# Editing a minibinder against a MarR family transcriptional regulator

The target, a MarR family transcriptional regulator: MSITIDTNTFGFLLTDLARLIRADLDQRIVDEGIGLTPGEARTLLHAARAGEVRQNVLADRMGLEAMTLSTYVDRLEDRGLVQRVSDPSDRRAKLVRLTPAADEALQAIMRATAAVRGRAREGLSEEEWETLRQLLQKVRLNFSPAAEESGRE

The starting binder, 88 residues long: MEELVKKFKEAGEKQPGYLYALYDKDEGSLLFAQKGKSFLLTKKSDKIYNADKGEEIDEEEREFLNKNLSEELLELIEEIIKELAKMQ

In silico complex, binder last:
Amino acid sequence: MSITIDTNTFGFLLTDLARLIRADLDQRIVDEGIGLTPGEARTLLHAARAGEVRQNVLADRMGLEAMTLSTYVDRLEDRGLVQRVSDPSDRRAKLVRLTPAADEALQAIMRATAAVRGRAREGLSEEEWETLRQLLQKVRLNFSPAAEESGRE
Amino acid sequence: MEELVKKFKEAGEKQPGYLYALYDKDEGSLLFAQKGKSFLLTKKSDKIYNADKGEEIDEEEREFLNKNLSEELLELIEEIIKELAKMQ
């Protein structure tokens, strides 16, 4: 009779895990020596995955304040890694577009993310890792806007 | 695979609006994005996926690809899918 049950284990585990993974990634990005801060590097990766979106969309995806993201984009633009371009549907809006010069930095960032995954999967079989990923995706979908609309029915 | 990815990136640089691609050798996947739409090729399937939803692309998304990507990119997508399948 020595079982302790923590009713907040899911939420605390995920929050703590996200912090630990972020710290590991940030250190590995620094170790790549690409001349970008971890925040700038993460911004570049998110911009690459989004494929030309408005800054406010990018900030929202990253959970950042608009000014913080704007500072990162300024620095990336000064380095020639991204450019702001007019949104054809609204000339007052700017999209964040990657340049070909970003490729080398992104390859380094991808190496860092692969190393983080390698560390994360230590002690897990390929089946266990794939199941974990699938379960996390299922849980993630429960919090999507589309899922909220469906769940209200 | 690396040579195909290099060709894909080079063709993407010529694409209007610049189509960018991220190759993840560890995962066996290629993500590419343009005009706010993200797509995924993966060793786990011979289908093209919407990278944000994790679902196979629908008819509208397939039409988007056919209309917006060069013939070279479309051919490379098919070649890359075949090469990724060999990584199983």

The site combined a helix end and loop (target Ala48 to Val53), a largely nonpolar patch (Leu98, Pro100, Leu106 and Met110) around acidic Asp103, and a basic flank including Arg117 and Arg133. The binder met it with three strands, a helix and several loops. All structures and binding outcomes here were computed, and none was measured. Each variant was made by editing the baseline, meaning the best binder so far.

1. D24V and K53N were made together. Binder Asp24 had touched target Met110 and formed a salt bridge with Arg117, while binder Lys53 had no steady partner. All told, the variant was predicted to bind more weakly. It adopted a different pose, with Val24 still against Met110 and the Asn53 backbone hydrogen-bonded to target Arg140. Neither edit could be blamed alone.

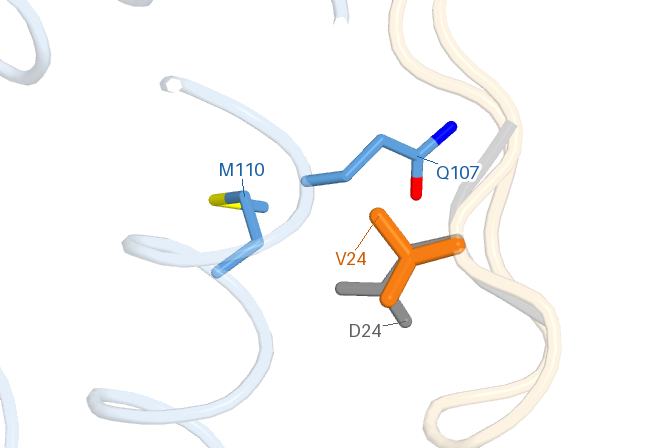
D24V near target Gln107 and Met110, with the old binder laid onto the new pose, the old side chain gray, the new one orange and target residues blue. The close-ups each come from a single predicted structure, whose polar contacts are dashed; only those that persist from model to model count as bonds in the text.

2. K9T and L31E replaced a lysine paired with target Asp103 and a leucine resting against target Arg49. With both in the binder, predicted affinity fell sharply. No reliable pose emerged, so the loss of either contact was only a possible cause.

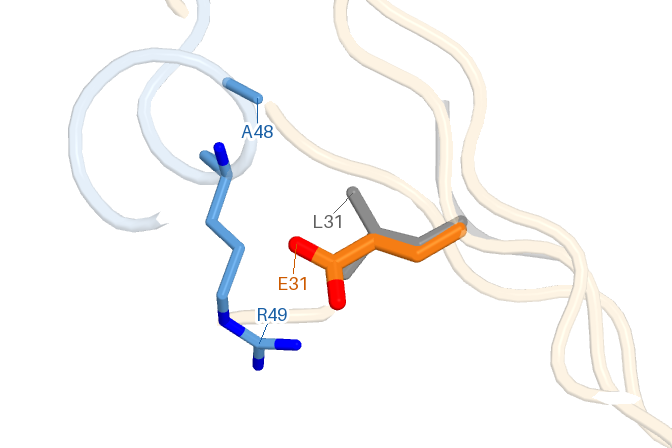
L31E near target Ala48 and Arg49, with the variant laid onto the earlier pose.

3. Y20L and L31A changed two strand positions. Binder Tyr20 had touched target Ala48, Leu98 and Leu106 and hydrogen-bonded to Asp103, while binder Leu31 lay against target Arg49. According to the prediction, the pair made the binder worse at holding the target. Leu20 kept the nonpolar contacts but lost Asp103, and Ala31 had no steady partner. Either smaller side chain could have been responsible.

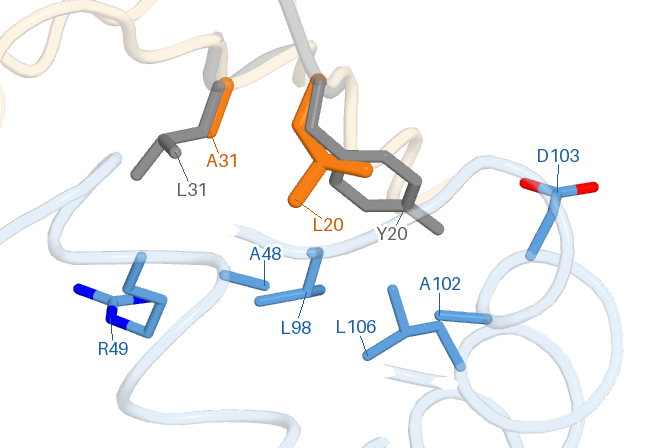
Y20L and L31A with target Ala48, Arg49, Leu98, Asp103 and Leu106.

4. K35S shortened a loop residue whose backbone hydrogen-bonded to that of target Gly51. The computed effect on binding was about neutral, and the baseline stayed. Ser35 only grazed target Glu52, whose backbone now bonded to binder Gly36, while binder Tyr18 lost target Thr99. Gains and losses may have cancelled.

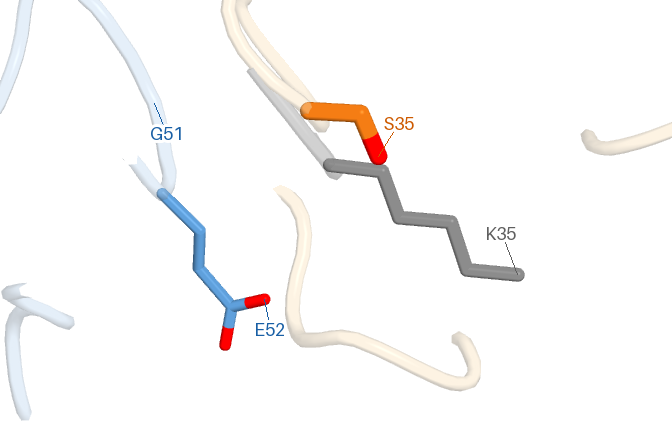
K35S beside target Gly51 and Glu52.

5. K53N alone replaced the loop lysine that lacked a steady partner. Set against the baseline, the variant was essentially indistinguishable in predicted binding and was not kept. The Asn53 backbone gained a hydrogen bond to target Gln137, apparently worth little by itself.

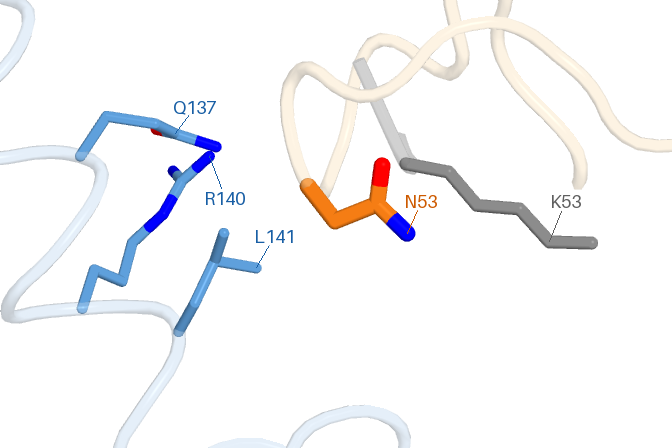
K53N with target Gln137, Arg140 and Leu141.

6. K37G removed a third-strand side chain at a position that only brushed target Ala50 and Gly51. The variant was predicted to bind less strongly than the baseline. Gly37 made no steady contact, binder Tyr18 lost target Thr99, and binder Asp26 lost its salt bridge to target Arg121. Flexible glycine may have loosened the strand, with effects beyond its own position.

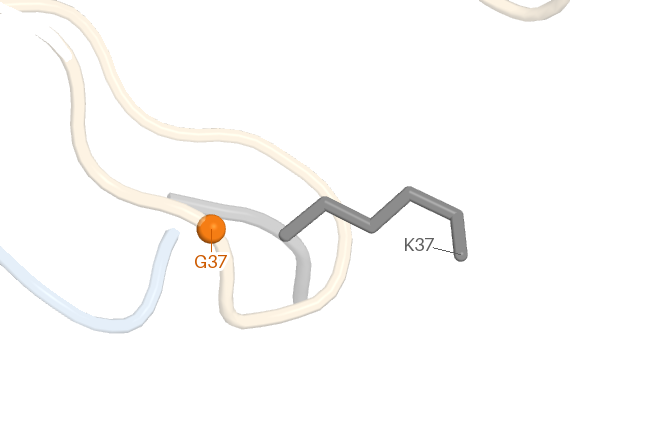
K37G, with no target residue near enough to draw.

7. E13R was combined with K53N. Binder Glu13, in the first helix, had rested on target Pro100, and Lys53 had no lasting contact. Overall, the variant was predicted to bind more strongly, and it became the baseline. Arg13 kept Pro100 and took over the salt bridge to target Asp103 from binder Lys9, while Asn53 again bonded to target Gln137. Binder Tyr20 and Asp26 also gained target Arg97 and Ala114, respectively. Since K53N alone had been neutral, the gain probably came from swapping a negative charge for a positive one near Asp103.

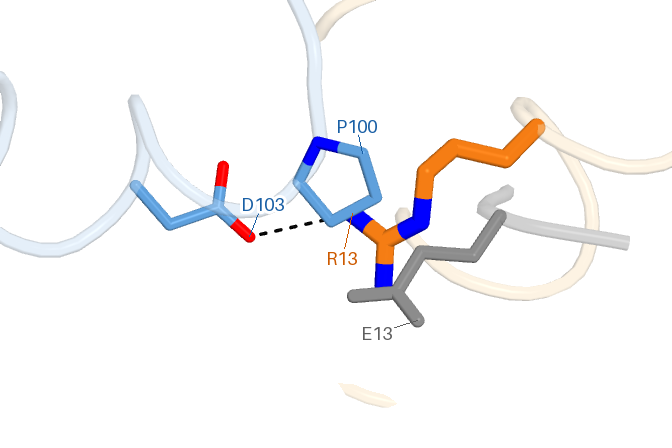
E13R with target Pro100 and Asp103.

8. Y20A removed a ring that, in this baseline, touched target Ala48, Gly51, Arg97 and Leu98 and hydrogen-bonded to the Leu98 backbone. With alanine in place, predicted affinity roughly held, and the baseline kept its tyrosine. Ala20 touched only Ala48. The contacts did not explain why so much could be lost so cheaply.

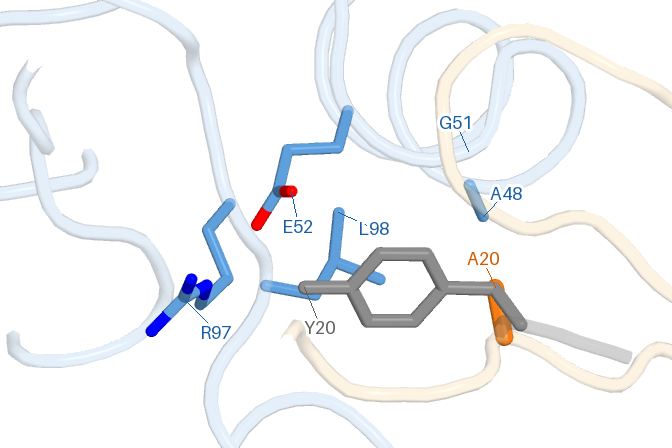
Y20A with target Ala48, Gly51, Arg97 and Leu98.

9. D26Q and A51K altered two loop positions. Binder Asp26 had touched target Ala114 and paired with Arg117 and Arg121, while binder Ala51 grazed target Arg49. In the prediction, the edits left the binder worse at holding the target. Gln26 hydrogen-bonded to Arg117 and the Ala114 backbone but formed no salt bridges, and Lys51 put positive charge near Arg49. Both changes plausibly suited these arginines less well, though their effects were not separated.

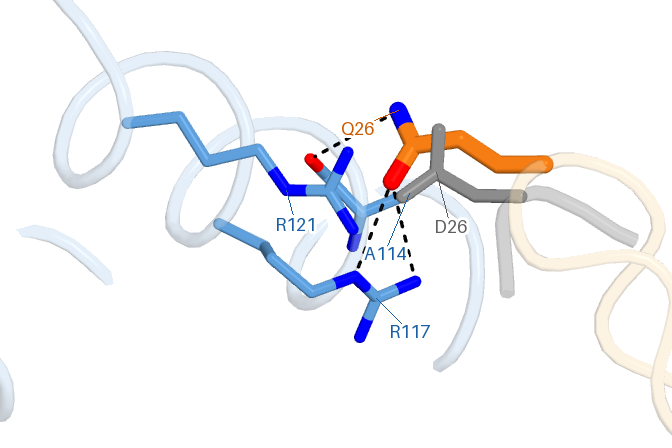
D26Q with target Ala114, Arg117 and Arg121.

10. K35S was tried on the newer baseline, where binder Lys35 still shared a backbone hydrogen bond with target Gly51. Its computed effect was favorable, and the edit was carried forward. Ser35 kept that bond this time, and binder Ala33 gained contact with target Ala50. The loop may have seated better in this background than in variant 4.

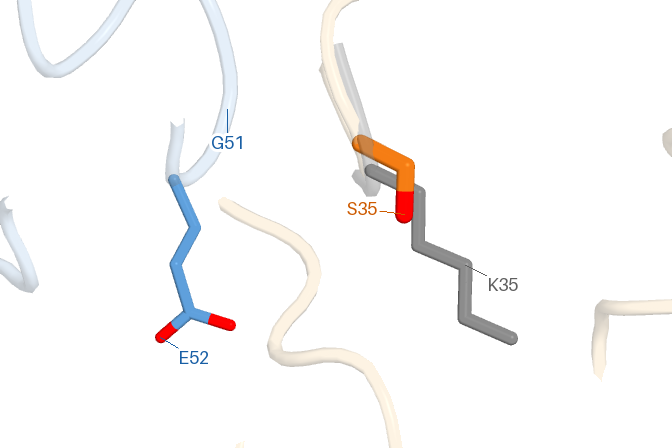
K35S with target Gly51 and Glu52.

11. G36R added a long side chain to a loop glycine whose backbone hydrogen-bonded to target Ala50, Gly51 and Arg61. Compared with the baseline, its modelled binding was far inferior. Arg36 touched target Val53, but those bonds vanished, as did the neighboring bond from binder Ser35 and the contact between binder Ala33 and Ala50. The close backbone approach probably depended on glycine's size and flexibility.

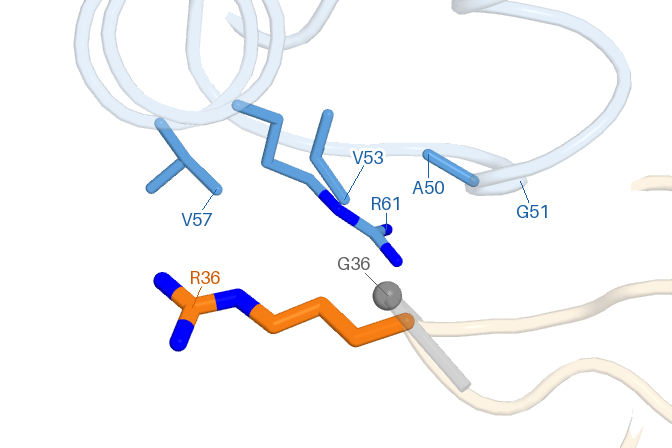
G36R with target Ala50, Gly51, Val53 and Arg61.

12. S38Y replaced a third-strand serine that hydrogen-bonded to the backbone of target Arg49. The variant was expected to bind far less strongly than the baseline. It could not be placed reliably on the target, but a bulky ring probably did not fit where serine's short hydroxyl had reached.

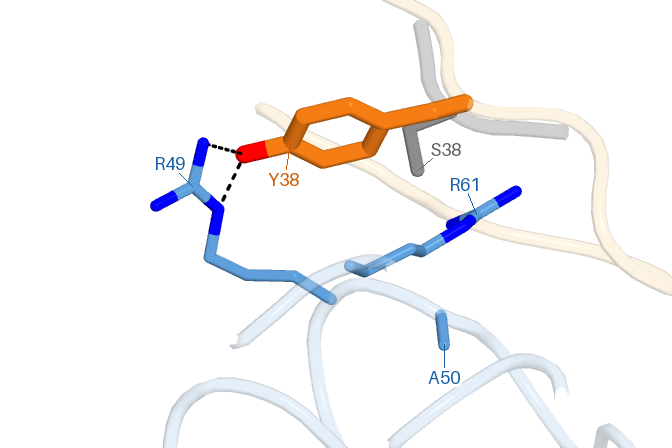
S38Y with target Arg49, Ala50 and Arg61.

13. R13Y replaced the arginine that lay on target Pro100 and paired with Asp103. All told, predicted binding was weaker. Tyr13 kept Pro100 but lost the salt bridge. Glutamate, arginine and tyrosine had all touched that proline, so positive charge was the likelier source of arginine's advantage.

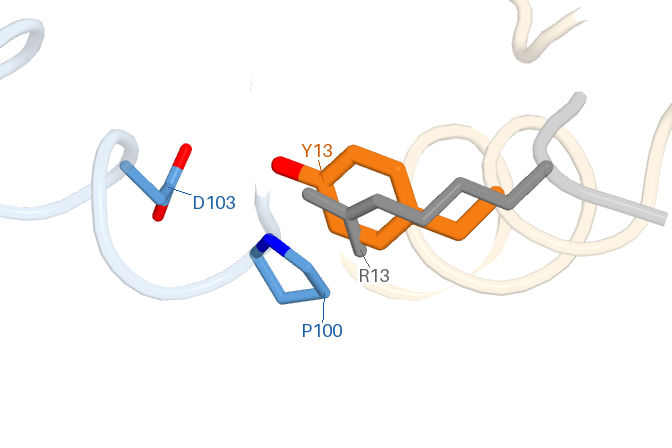
R13Y with target Pro100 and Asp103.

14. A33Q enlarged a second-strand alanine nestled against target Arg49 and Ala50. With glutamine there, predicted affinity dropped steeply. Gln33 hydrogen-bonded to the backbones of target Ala47 and Ala48, but the pose shifted and binder Arg13 lost both target Pro100 and Asp103. The extra bulk seemingly displaced the binder, costing more than the new bonds repaid.

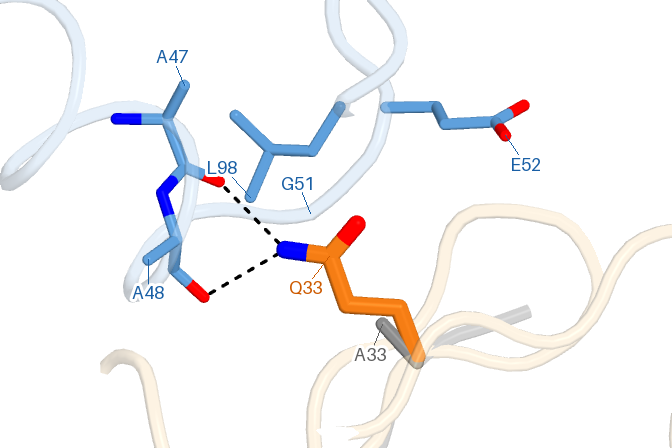
A33Q near target Ala47, Ala48 and Gly51, with the old binder laid onto the new pose.

15. A33E placed an acid at the same position, against target Arg49 and Ala50. According to the prediction, it made the binder much worse at holding the target. No dependable pose was found. Since neutral glutamine had also fared badly, size was the likely shared problem, perhaps compounded here by burying a charge.

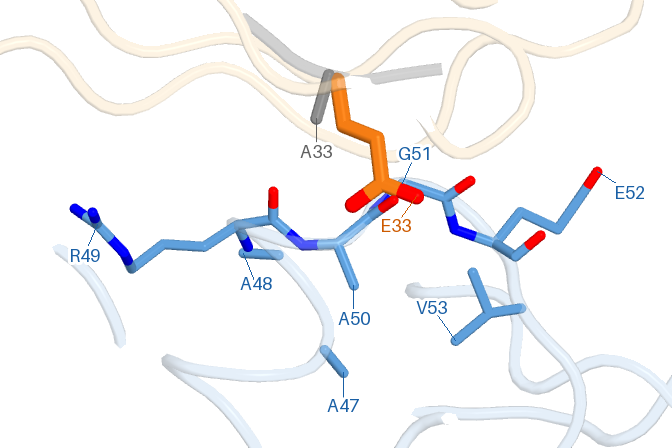
A33E near target Ala47 to Val53, with the variant laid onto the earlier pose.

16. D52N neutralized a loop aspartate whose backbone hydrogen-bonded to target Arg140. The predicted effect was roughly neutral, and the edit was not kept. Asn52 preserved the bond, as might be expected of a backbone contact. Binder Asp26 lost target Ala114 and binder Glu27 lost target Arg133, at little apparent cost.

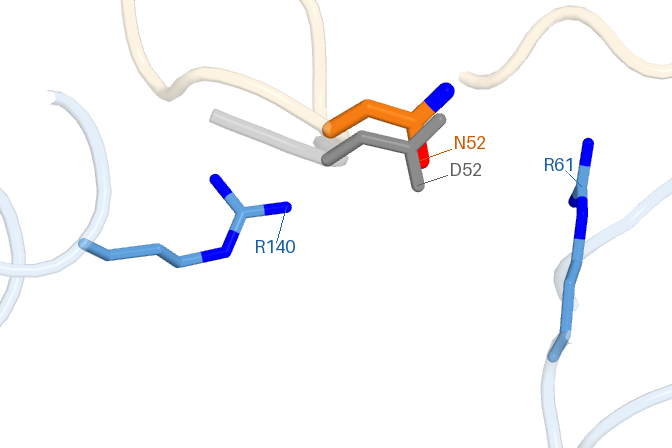
D52N with target Arg61 and Arg140.

17. D24V alone replaced the first-strand aspartate that touched target Met110 and paired with Arg117. Set against the baseline, its predicted binding was superior, and the edit was kept. Val24 retained Met110 as the pose shifted. Binder Leu22 traded target Ala48 for Asp103, the binder's Tyr23 backbone bonded to target Gln107, and binder Ser38 settled against target Arg49, although binder Arg13 lost its salt bridge. Valine suits both a strand and a methionine neighbor, but given variant 1, its benefit probably depended on E13R, K35S or both.

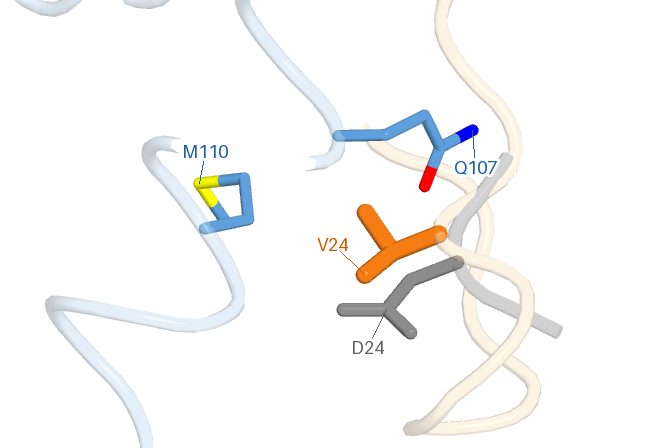
D24V near target Gln107 and Met110, with the old binder laid onto the new pose.

The best design carried E13R, D24V, K35S and K53N. It had a confidently modelled interface and was predicted to bind far better than the starting binder.

Its sequence: MEELVKKFKEAGRKQPGYLYALYVKDEGSLLFAQSGKSFLLTKKSDKIYNADNGEEIDEEEREFLNKNLSEELLELIEEIIKELAKMQ

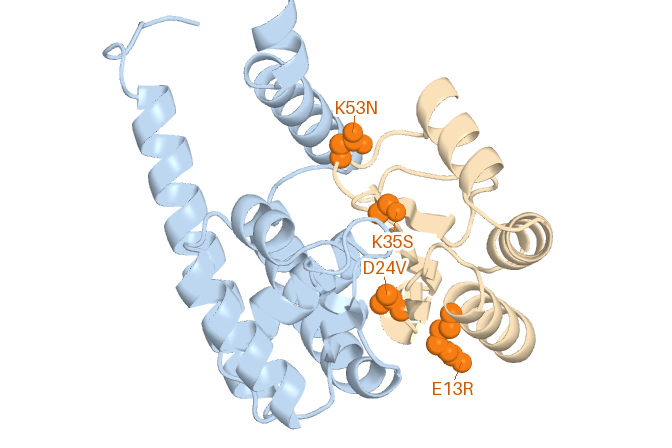
The whole final complex, with the target pale blue, the binder pale orange and the side chains changed from the start as orange spheres.

The predictions most clearly favored small binder residues against target Arg49 to Gly51: alanine at 33, glycine at 36 and serine at 38, allowing close packing and hydrogen bonds to the target's backbone. Near target Pro100 and Asp103, they favored positive charge, supplied by binder Arg13 and Lys9, with Lys9 holding the final salt bridge. Binder Tyr20, Leu22 and Val24 covered the nonpolar patch, though alanine was tolerated at 20 on an earlier baseline. Binder Glu27, Asp52 and Glu55 paired with target arginines, but none of these acids was shown to be essential.

The predictions argued against bulk at binder positions 33, 36 and 38, glycine at 37, and giving up the positive charge at 13. Less certainly, because those edits came in pairs, they disfavored replacing binder Leu31 or making the loops facing target arginines more positive. Binder Ser35 and Val24 were favored only after other changes, so an edit set aside on one baseline can deserve another try on the next.